# Fitting an antibody to a helix and loop of a DUF4224 protein

An arginine stands on a helix of a DUF4224 domain-containing protein from Pseudomonadota, offering a binder both a charged tip and a long stem to lean against. That protein is our target, and the binder is an antibody Fv, made of the variable domains of a heavy chain (HC) and a light chain (LC). Every structure and binding effect described here is a prediction, with no measurement behind it.

Target sequence: MESPLFLTADELSTLTGFKSPARQVEWLRTKGWRFEVNGNRRAIVARKYAEKMLGCGVPEAQTYQPNFGAMQGA

Starting design: VH: EVQLVESGGGLVQPGGSLRLSCEASEITISDDFMNWVRQAPGKGLEWVSIIFILGRTNYADSVKGRFTISRDNSKNTMYLQMNSLRAEDTAVYYCARNDSDTEELFWGQGTLVTVSS VL: QSVLTQPPSVSAAPGQKVTISCSGSSSKIIRSYVSWYQQLPGTAPKLLIYDDNKRLSGIPDRFSGSKSGTSATLGITGLQTGDEADYYCGTLDVSISKNVFGGGTKLTVL

Modelled complex:
Amino acid sequence: MESPLFLTADELSTLTGFKSPARQVEWLRTKGWRFEVNGNRRAIVARKYAEKMLGCGVPEAQTYQPNFGAMQGA
Amino acid sequence: EVQLVESGGGLVQPGGSLRLSCEASEITISDDFMNWVRQAPGKGLEWVSIIFILGRTNYADSVKGRFTISRDNSKNTMYLQMNSLRAEDTAVYYCARNDSDTEELFWGQGTLVTVSS
Amino acid sequence: QSVLTQPPSVSAAPGQKVTISCSGSSSKIIRSYVSWYQQLPGTAPKLLIYDDNKRLSGIPDRFSGSKSGTSATLGITGLQTGDEADYYCGTLDVSISKNVFGGGTKLTVL
């Protein structure tokens, strides 16, 4: 089964320690995470982004790419 | 019973300073978003400042640089330090908390600040 | 300046009904829970409706709230003279990190 593109509600609660959408957004903003607020007033965080923010994945420093440099997310 | 009790209002001259207090009971203020909201005589509600649960703060443009919100968790008390007061700061100042689950405001009774020569 | 727009006043006779609108940009209405507050003369605001349409415990069922599109509405049926007050809509706008209020609506029961 494919992993969801975005963190689930339960995963957001685990990540932020809050169930309230407003408190989850405040946590994400205070910690400098990239997120969006959807039409149901929920924080949206990309799964792959969250994993990289917490130190998972392949270091980008060794990537060679013609015509452009390595990119780091904010 | 949950109560928010404001104090520290009074008459002050322009350019003066005043510190408002909001003491809470039956809740822990560090668990809620805490606000100051003011109402000039005969006017509507104007949001002034907020302190979030992780300590981040925000202010209305009209008070930035002059007012400072803070809290003392050991006293369960929020403060508004008001400096460089102006006549247009004359208002009833309400302490208000955003509920942890539903985000609506619960209000104190207010304290009057009058800025006049 | 209020970013939520309410009519400045409404009036109706005892026993009648009124509605009070609260309009804003779709992002403010869609992204937020709208609450309604009653301010009786000389008193602090009090919560009536939270989460768009839920009455606070103890509020009579003749007060109701709804939200559709870019607008929220407070409905009051069976008007009583004790309902004369200022009514405010408000929301915690998480995108700009502040509570936002409408300009208020004065209800006159005549």

Binder residues carry the prefix HC or LC, and unprefixed residues belong to the target. Numbering runs sequentially along each chain and follows no antibody scheme.

The arginine is R23, and in the starting model HC D31, HC D32, HC F33 and HC I53 gather around it. Further along the helix, E26 meets HC F52 and HC R56, while W27 and T30 lie against HC L54. The light chain reaches both the helix and R41, which ends a stretch of strand and loop beginning at V37. Each variant is built on and compared with the best design so far, the current lead.

## The target helix and the neighboring strand

What happens when HC I53D is combined with LC V94M?

Prediction: The variant ranks higher and becomes the current lead. In CDR-H2, HC I53 rests against F18 and R23, whereas aspartate gives up that packing for a salt bridge to R23. In CDR-L3, LC M94 keeps valine's contact with A22 and its backbone hydrogen bond to R29, and touches E26 in place of V25 in this model. Pairing an acid with the arginine plausibly helps, but either substitution could be responsible.

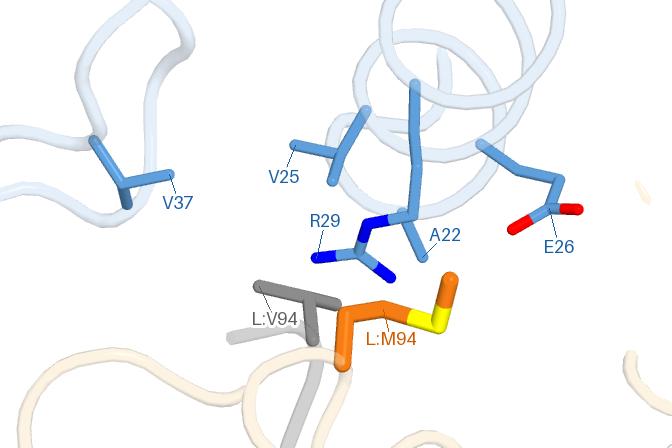
LC V94M beside A22, V25, E26, R29 and V37, with the old side chain in gray, the new one in orange and target residues in blue. The close-ups each come from a single predicted structure, whose polar contacts are dashed; the text follows the consensus of the predictions, so the two can differ.

How does the design respond to HC T102I with LC S95R?

Prediction: The pair is strongly favored by the calculation, and both substitutions are carried forward. Neither original residue has a lasting contact with the target. The long LC R95 side chain lies along V37 and hydrogen bonds to its backbone, while HC I102, in CDR-H3, only grazes R41. Nearby, HC E104 gains a salt bridge to R41, and HC F33 loses touch with E26. A wider hold on the strand may explain the gain, though the two effects cannot be separated.

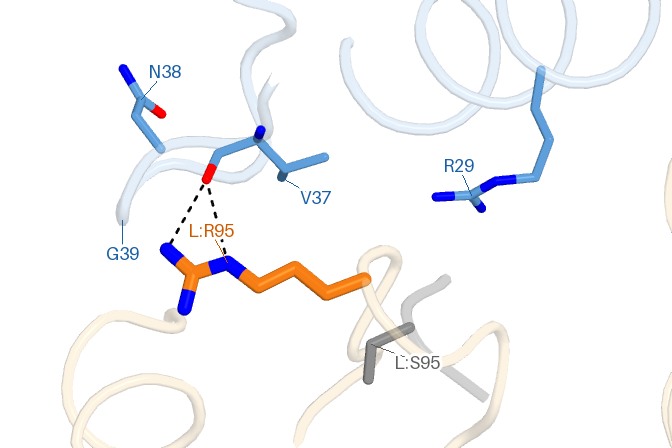
LC S95R with target residues R29, V37, N38 and G39.

What does HC R56Y do in CDR-H2?

Prediction: It ranks far lower, so the arginine stays. HC R56 forms a salt bridge with E26, despite sitting near the like charge of R29. The tyrosine variant cannot be placed reliably, which leaves its contacts unknown. A neutral ring cannot supply that charge pair, and this is a likely reason for the drop.

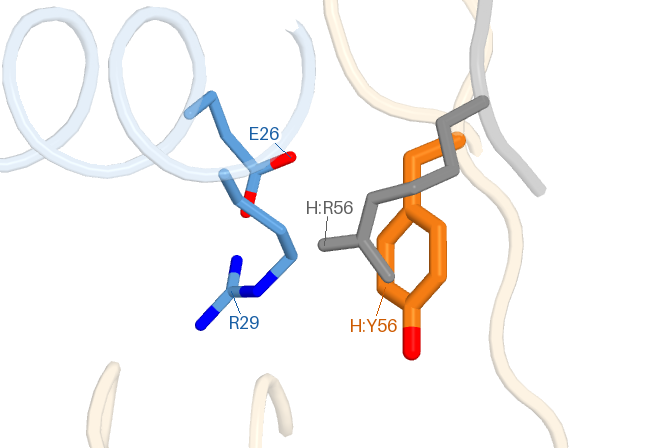
HC R56Y with target residues E26 and R29.

## The heavy chain around S20 and R23

What follows from placing an acid in CDR-H3 with HC S100E?

Prediction: The ranking hardly moves, and the current lead stands. HC S100 touches R23 and makes a backbone hydrogen bond to S20. Glutamate keeps the former contact and loses the latter, without forming its own salt bridge to R23. HC D32 does regain its starting salt bridge to that arginine, with no net benefit.

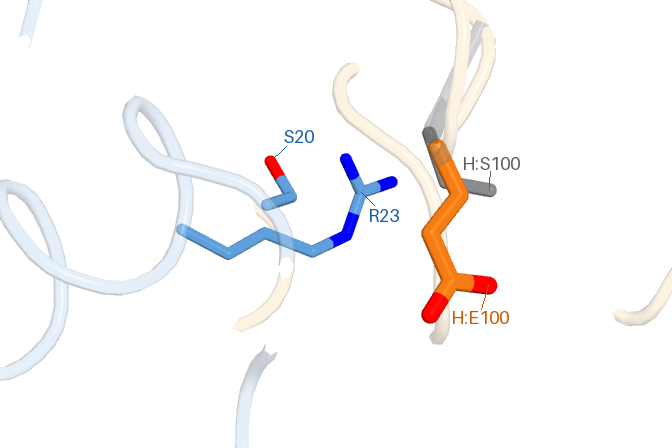
HC S100E near S20 and R23 of the target.

And a small side chain at the same position, HC S100A?

Prediction: This is computed to be about neutral and is not adopted. Alanine preserves the backbone hydrogen bond to S20 but no longer touches R23. The serine hydroxyl therefore seems to contribute little.

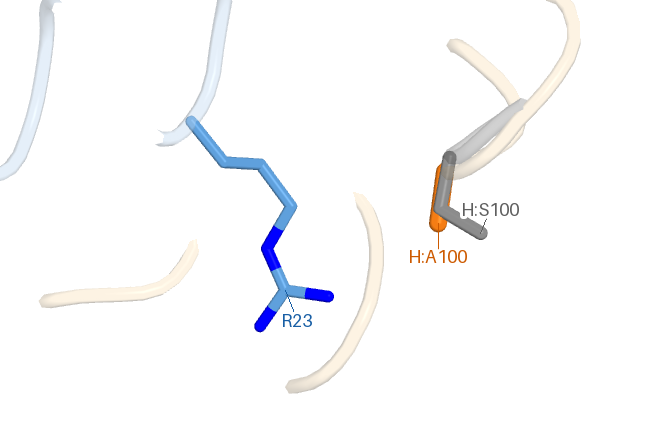
HC S100A next to target R23.

Where does HC F52Y together with HC S100N land?

Prediction: The combination is strongly disfavored and is set aside. HC Y52 sits against E26 as phenylalanine does, while HC N100 stays against R23 and trades the bond to S20 for one to the arginine. The light chain's contacts also shift: LC M94 leaves E26 and meets P21, LC L92 loses a backbone hydrogen bond to R41, and LC R95 gains one to R29. This variant alone cannot show which substitution carries the cost.

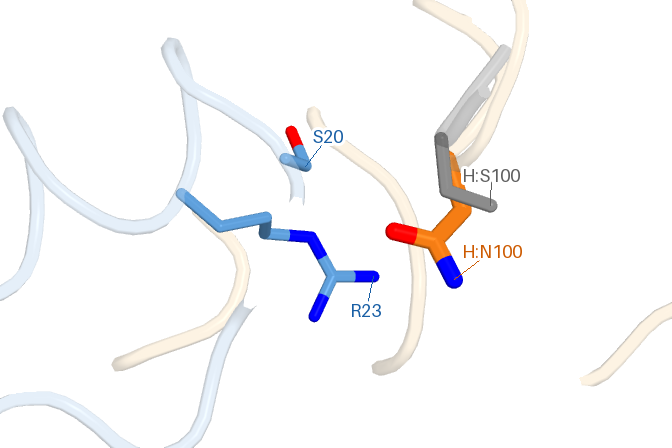
HC S100N with target residues S20 and R23.

## CDR-H1 and the light-chain loops

Does removing a charge from CDR-H1 with HC D31S matter?

Prediction: The variant ranks about level with the current lead, which is retained. Both residues make a backbone hydrogen bond to R23, a contact that needs no acidic side chain. The salt bridge from HC D32 to R23 also reappears.

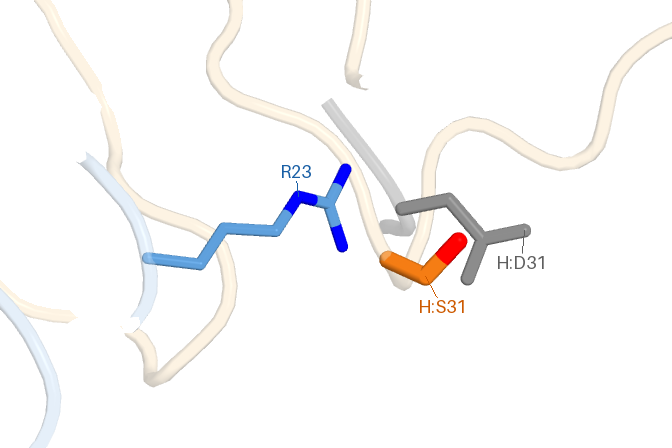
HC D31S beside target R23.

What about exchanging one base for another in CDR-L1, with LC R31K?

Prediction: The calculation has no real preference, and arginine remains. LC R31 only brushes N38, G39 and N40, and lysine just as lightly brushes N38 and G39. Such peripheral contacts probably leave little to gain or lose in a conservative exchange.

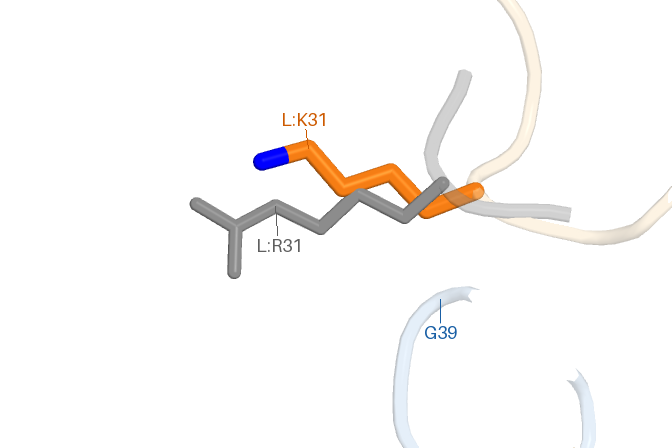
LC R31K near target G39.

How do HC D31Y and LC M94G fare together?

Prediction: They are computed to be highly unfavorable, and neither is kept. In the current lead, HC D31 makes its backbone bond to R23, while LC M94 covers A22, V25 and E26 and makes a backbone bond to R29. The variant yields no trustworthy arrangement to inspect. Glycine removes the side chain facing the helix and may loosen the loop, but the bulky tyrosine could also contribute.

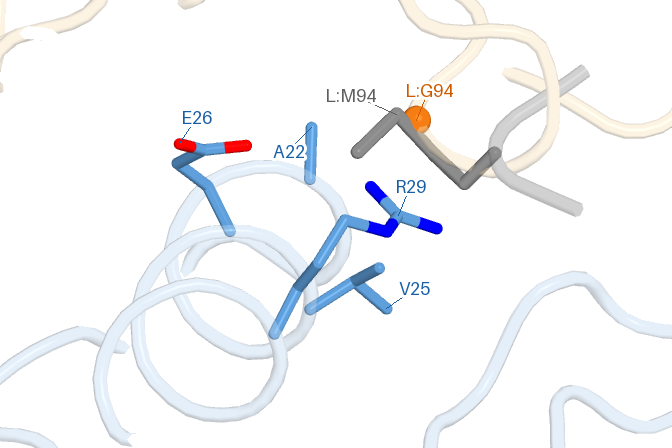
LC M94G with target residues A22, V25, E26 and R29.

## Around the target arginines R41 and R23

What is the effect of trading a ring for a small polar group with LC Y33S?

Prediction: The rank is essentially unchanged, as is the current lead. LC Y33, in CDR-L1, lies against N40 and R41 and hydrogen bonds to N40. Serine instead makes a backbone hydrogen bond to R41, and LC R95 adds a bond to the backbone of N38. Either the ring matters little or the new contacts make up for it.

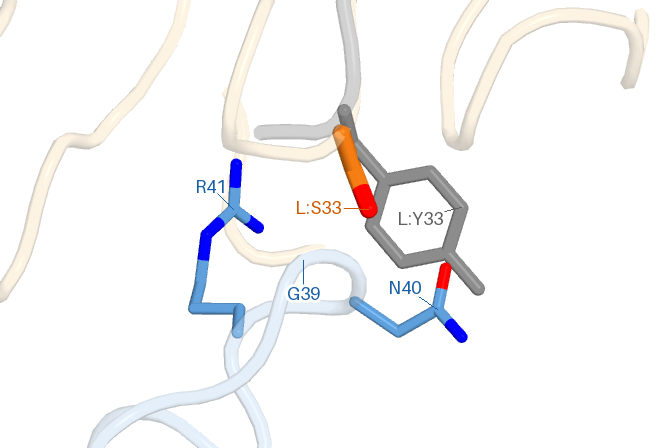
LC Y33S alongside target residues G39, N40 and R41.

What comes of pairing HC E103Y with LC R31T?

Prediction: This variant ranks lower and is dropped. HC E103, in CDR-H3, spans the site, hydrogen bonding to S20 and the backbone of A22 while forming a salt bridge with R41. Tyrosine still contacts A22 and R41, but replaces those polar links with a bond to the R41 backbone. LC T31 remains peripheral. Elsewhere, LC D51 gains a salt bridge to R41, while HC D31 and LC L92 lose their backbone bonds. Losing the glutamate looks the likelier cause, although it is not tested alone.

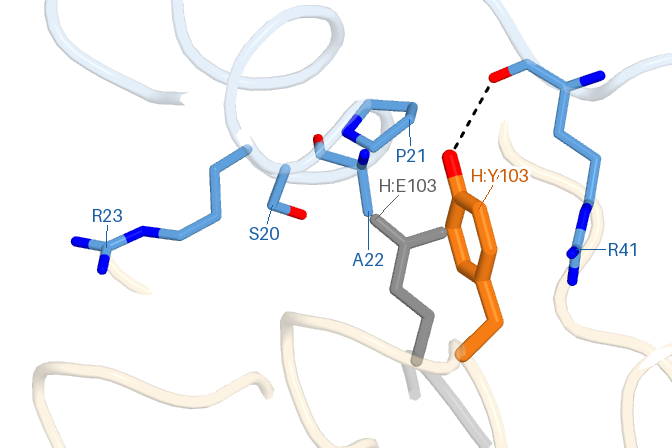
HC E103Y among target residues S20, P21, A22, R23 and R41.

Does a longer, neutral side chain, HC D31Q, change anything?

Prediction: It is neither favored nor disfavored to any clear degree, so aspartate stays. As with serine, the backbone hydrogen bond to R23 persists and HC D32 pairs with the arginine. This position appears to accept polar side chains of different lengths.

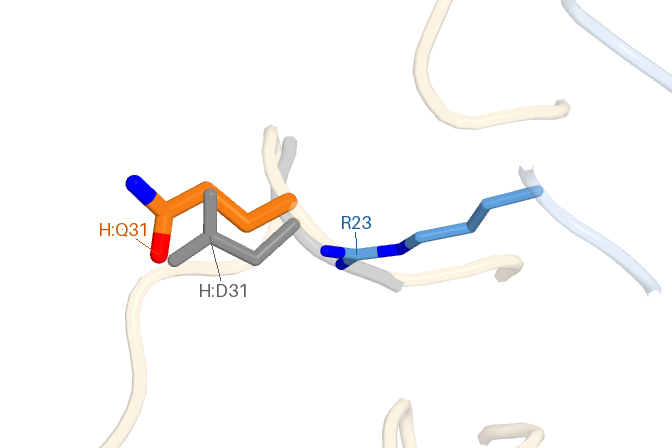
HC D31Q next to target R23.

How does a positive charge in CDR-L1, LC Y33K, compare?

Prediction: The substitution is computed to be favorable and joins the current lead. Lysine rests against N40, without tyrosine's hydrogen bond to that residue or its contact with R41. These contacts do not explain the gain. Simply removing the ring seems insufficient too, since serine here is neutral.

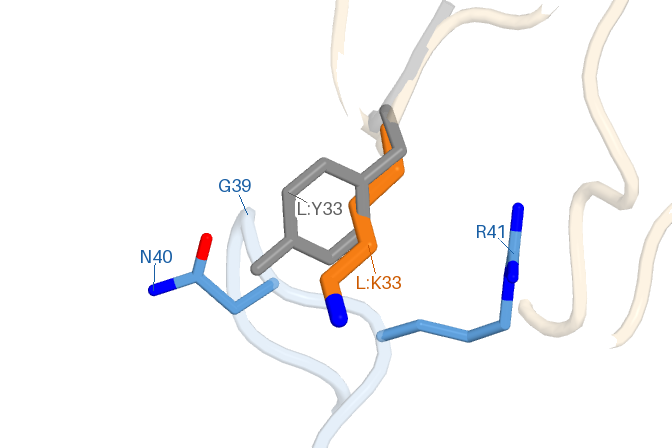
LC Y33K with target residues G39, N40 and R41.

## Where CDR-H2 and CDR-L3 meet the target

What results from the smaller side chains of HC F52V and LC S97G?

Prediction: The calculation strongly disfavors the pair, and the current lead is kept. HC V52 still touches E26, though it has less surface to offer than phenylalanine. LC G97 lacks serine's hydrogen bond to R29 and makes no lasting contact. LC M94 also loses E26, and LC L92 no longer leans on R41. Either substitution might weaken the modelled fit along the helix.

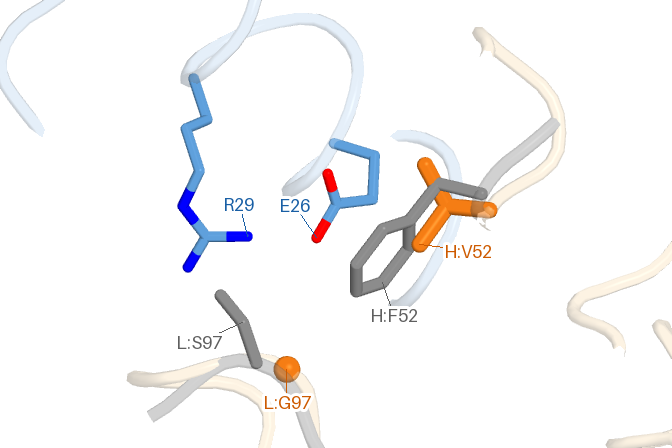
HC F52V and LC S97G with target residues E26 and R29.

Where do LC S32G and LC L92R leave the design?

Prediction: It ranks much lower, and neither substitution is retained. LC S32 only skims G39 and R41, and glycine skims just R41. The larger change is in CDR-L3, where LC L92 nestles against R41 and makes a backbone hydrogen bond to it, whereas arginine merely grazes A22. The salt bridge from HC D53 to R23 disappears as well. Repulsion between LC R92 and R41 is a reasonable guess, though glycine's flexibility may play a part.

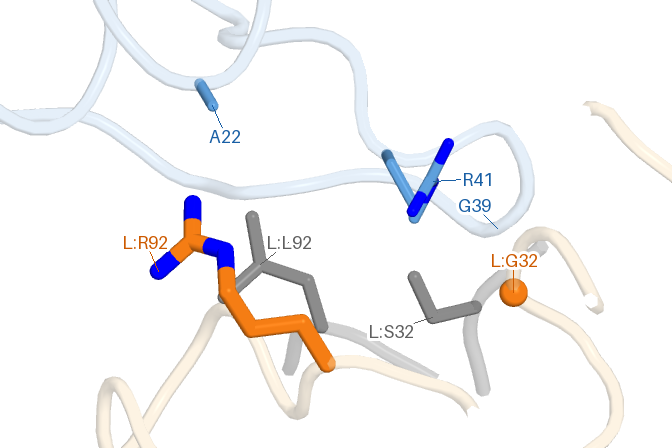
LC L92R and LC S32G near target residues A22, G39 and R41.

What happens when HC D31S accompanies HC F52Y?

Prediction: The result is computed to be very unfavorable, leaving the current lead in place. Both positions keep their contacts, with R23 and E26 respectively. However, HC E103 loses its salt bridge to R41, LC L92 loses its packing there, and LC M94 again leaves E26. Because HC D31S alone is neutral in an earlier lead, suspicion falls on HC F52Y, whose added hydroxyl may disturb the surrounding fit.

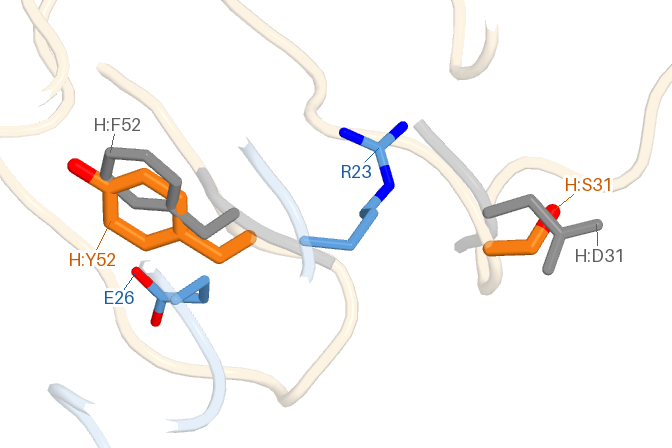
HC D31S and HC F52Y with target residues R23 and E26.

## The interface as a whole

The best design overall carries HC I53D, HC T102I, LC Y33K, LC V94M and LC S95R. It ranks far higher than the start, and its interface is predicted with confidence.

Final design: VH: EVQLVESGGGLVQPGGSLRLSCEASEITISDDFMNWVRQAPGKGLEWVSIIFDLGRTNYADSVKGRFTISRDNSKNTMYLQMNSLRAEDTAVYYCARNDSDIEELFWGQGTLVTVSS VL: QSVLTQPPSVSAAPGQKVTISCSGSSSKIIRSKVSWYQQLPGTAPKLLIYDDNKRLSGIPDRFSGSKSGTSATLGITGLQTGDEADYYCGTLDMRISKNVFGGGTKLTVL

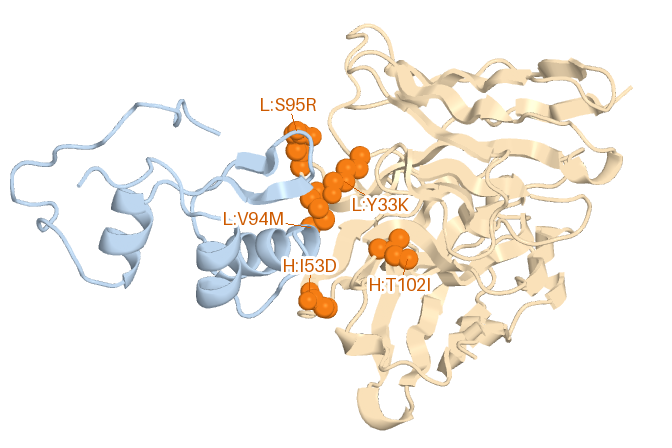
The final complex, with the target in pale blue, the binder in pale orange and side chains that differ from the start as orange spheres.

Along the helix, the predictions favor complementary charges set among nonpolar contacts. An acid at HC 53 meets R23 and an arginine at HC 56 meets E26, while HC F33, HC F52, HC L54 and LC M94 cover the helix and LC S97 hydrogen bonds to R29. Along the strand and loop, they favor the acids HC E103 and HC E104 and the nonpolar LC L92 around R41, an arginine at LC 95 reaching the backbone of V37 and N38, and a lysine at LC 33 beside N40. Many of these preferences rest on paired substitutions or modelled contacts alone.

HC 31, HC 100 and LC 31 tolerate the single substitutions tried, with no predicted gain. The calculation disfavors every variant that replaces HC F52, even with tyrosine, as well as those that remove the charge at HC 56 or HC 103, put glycine at LC 94 or LC 97, or set an arginine at LC 92.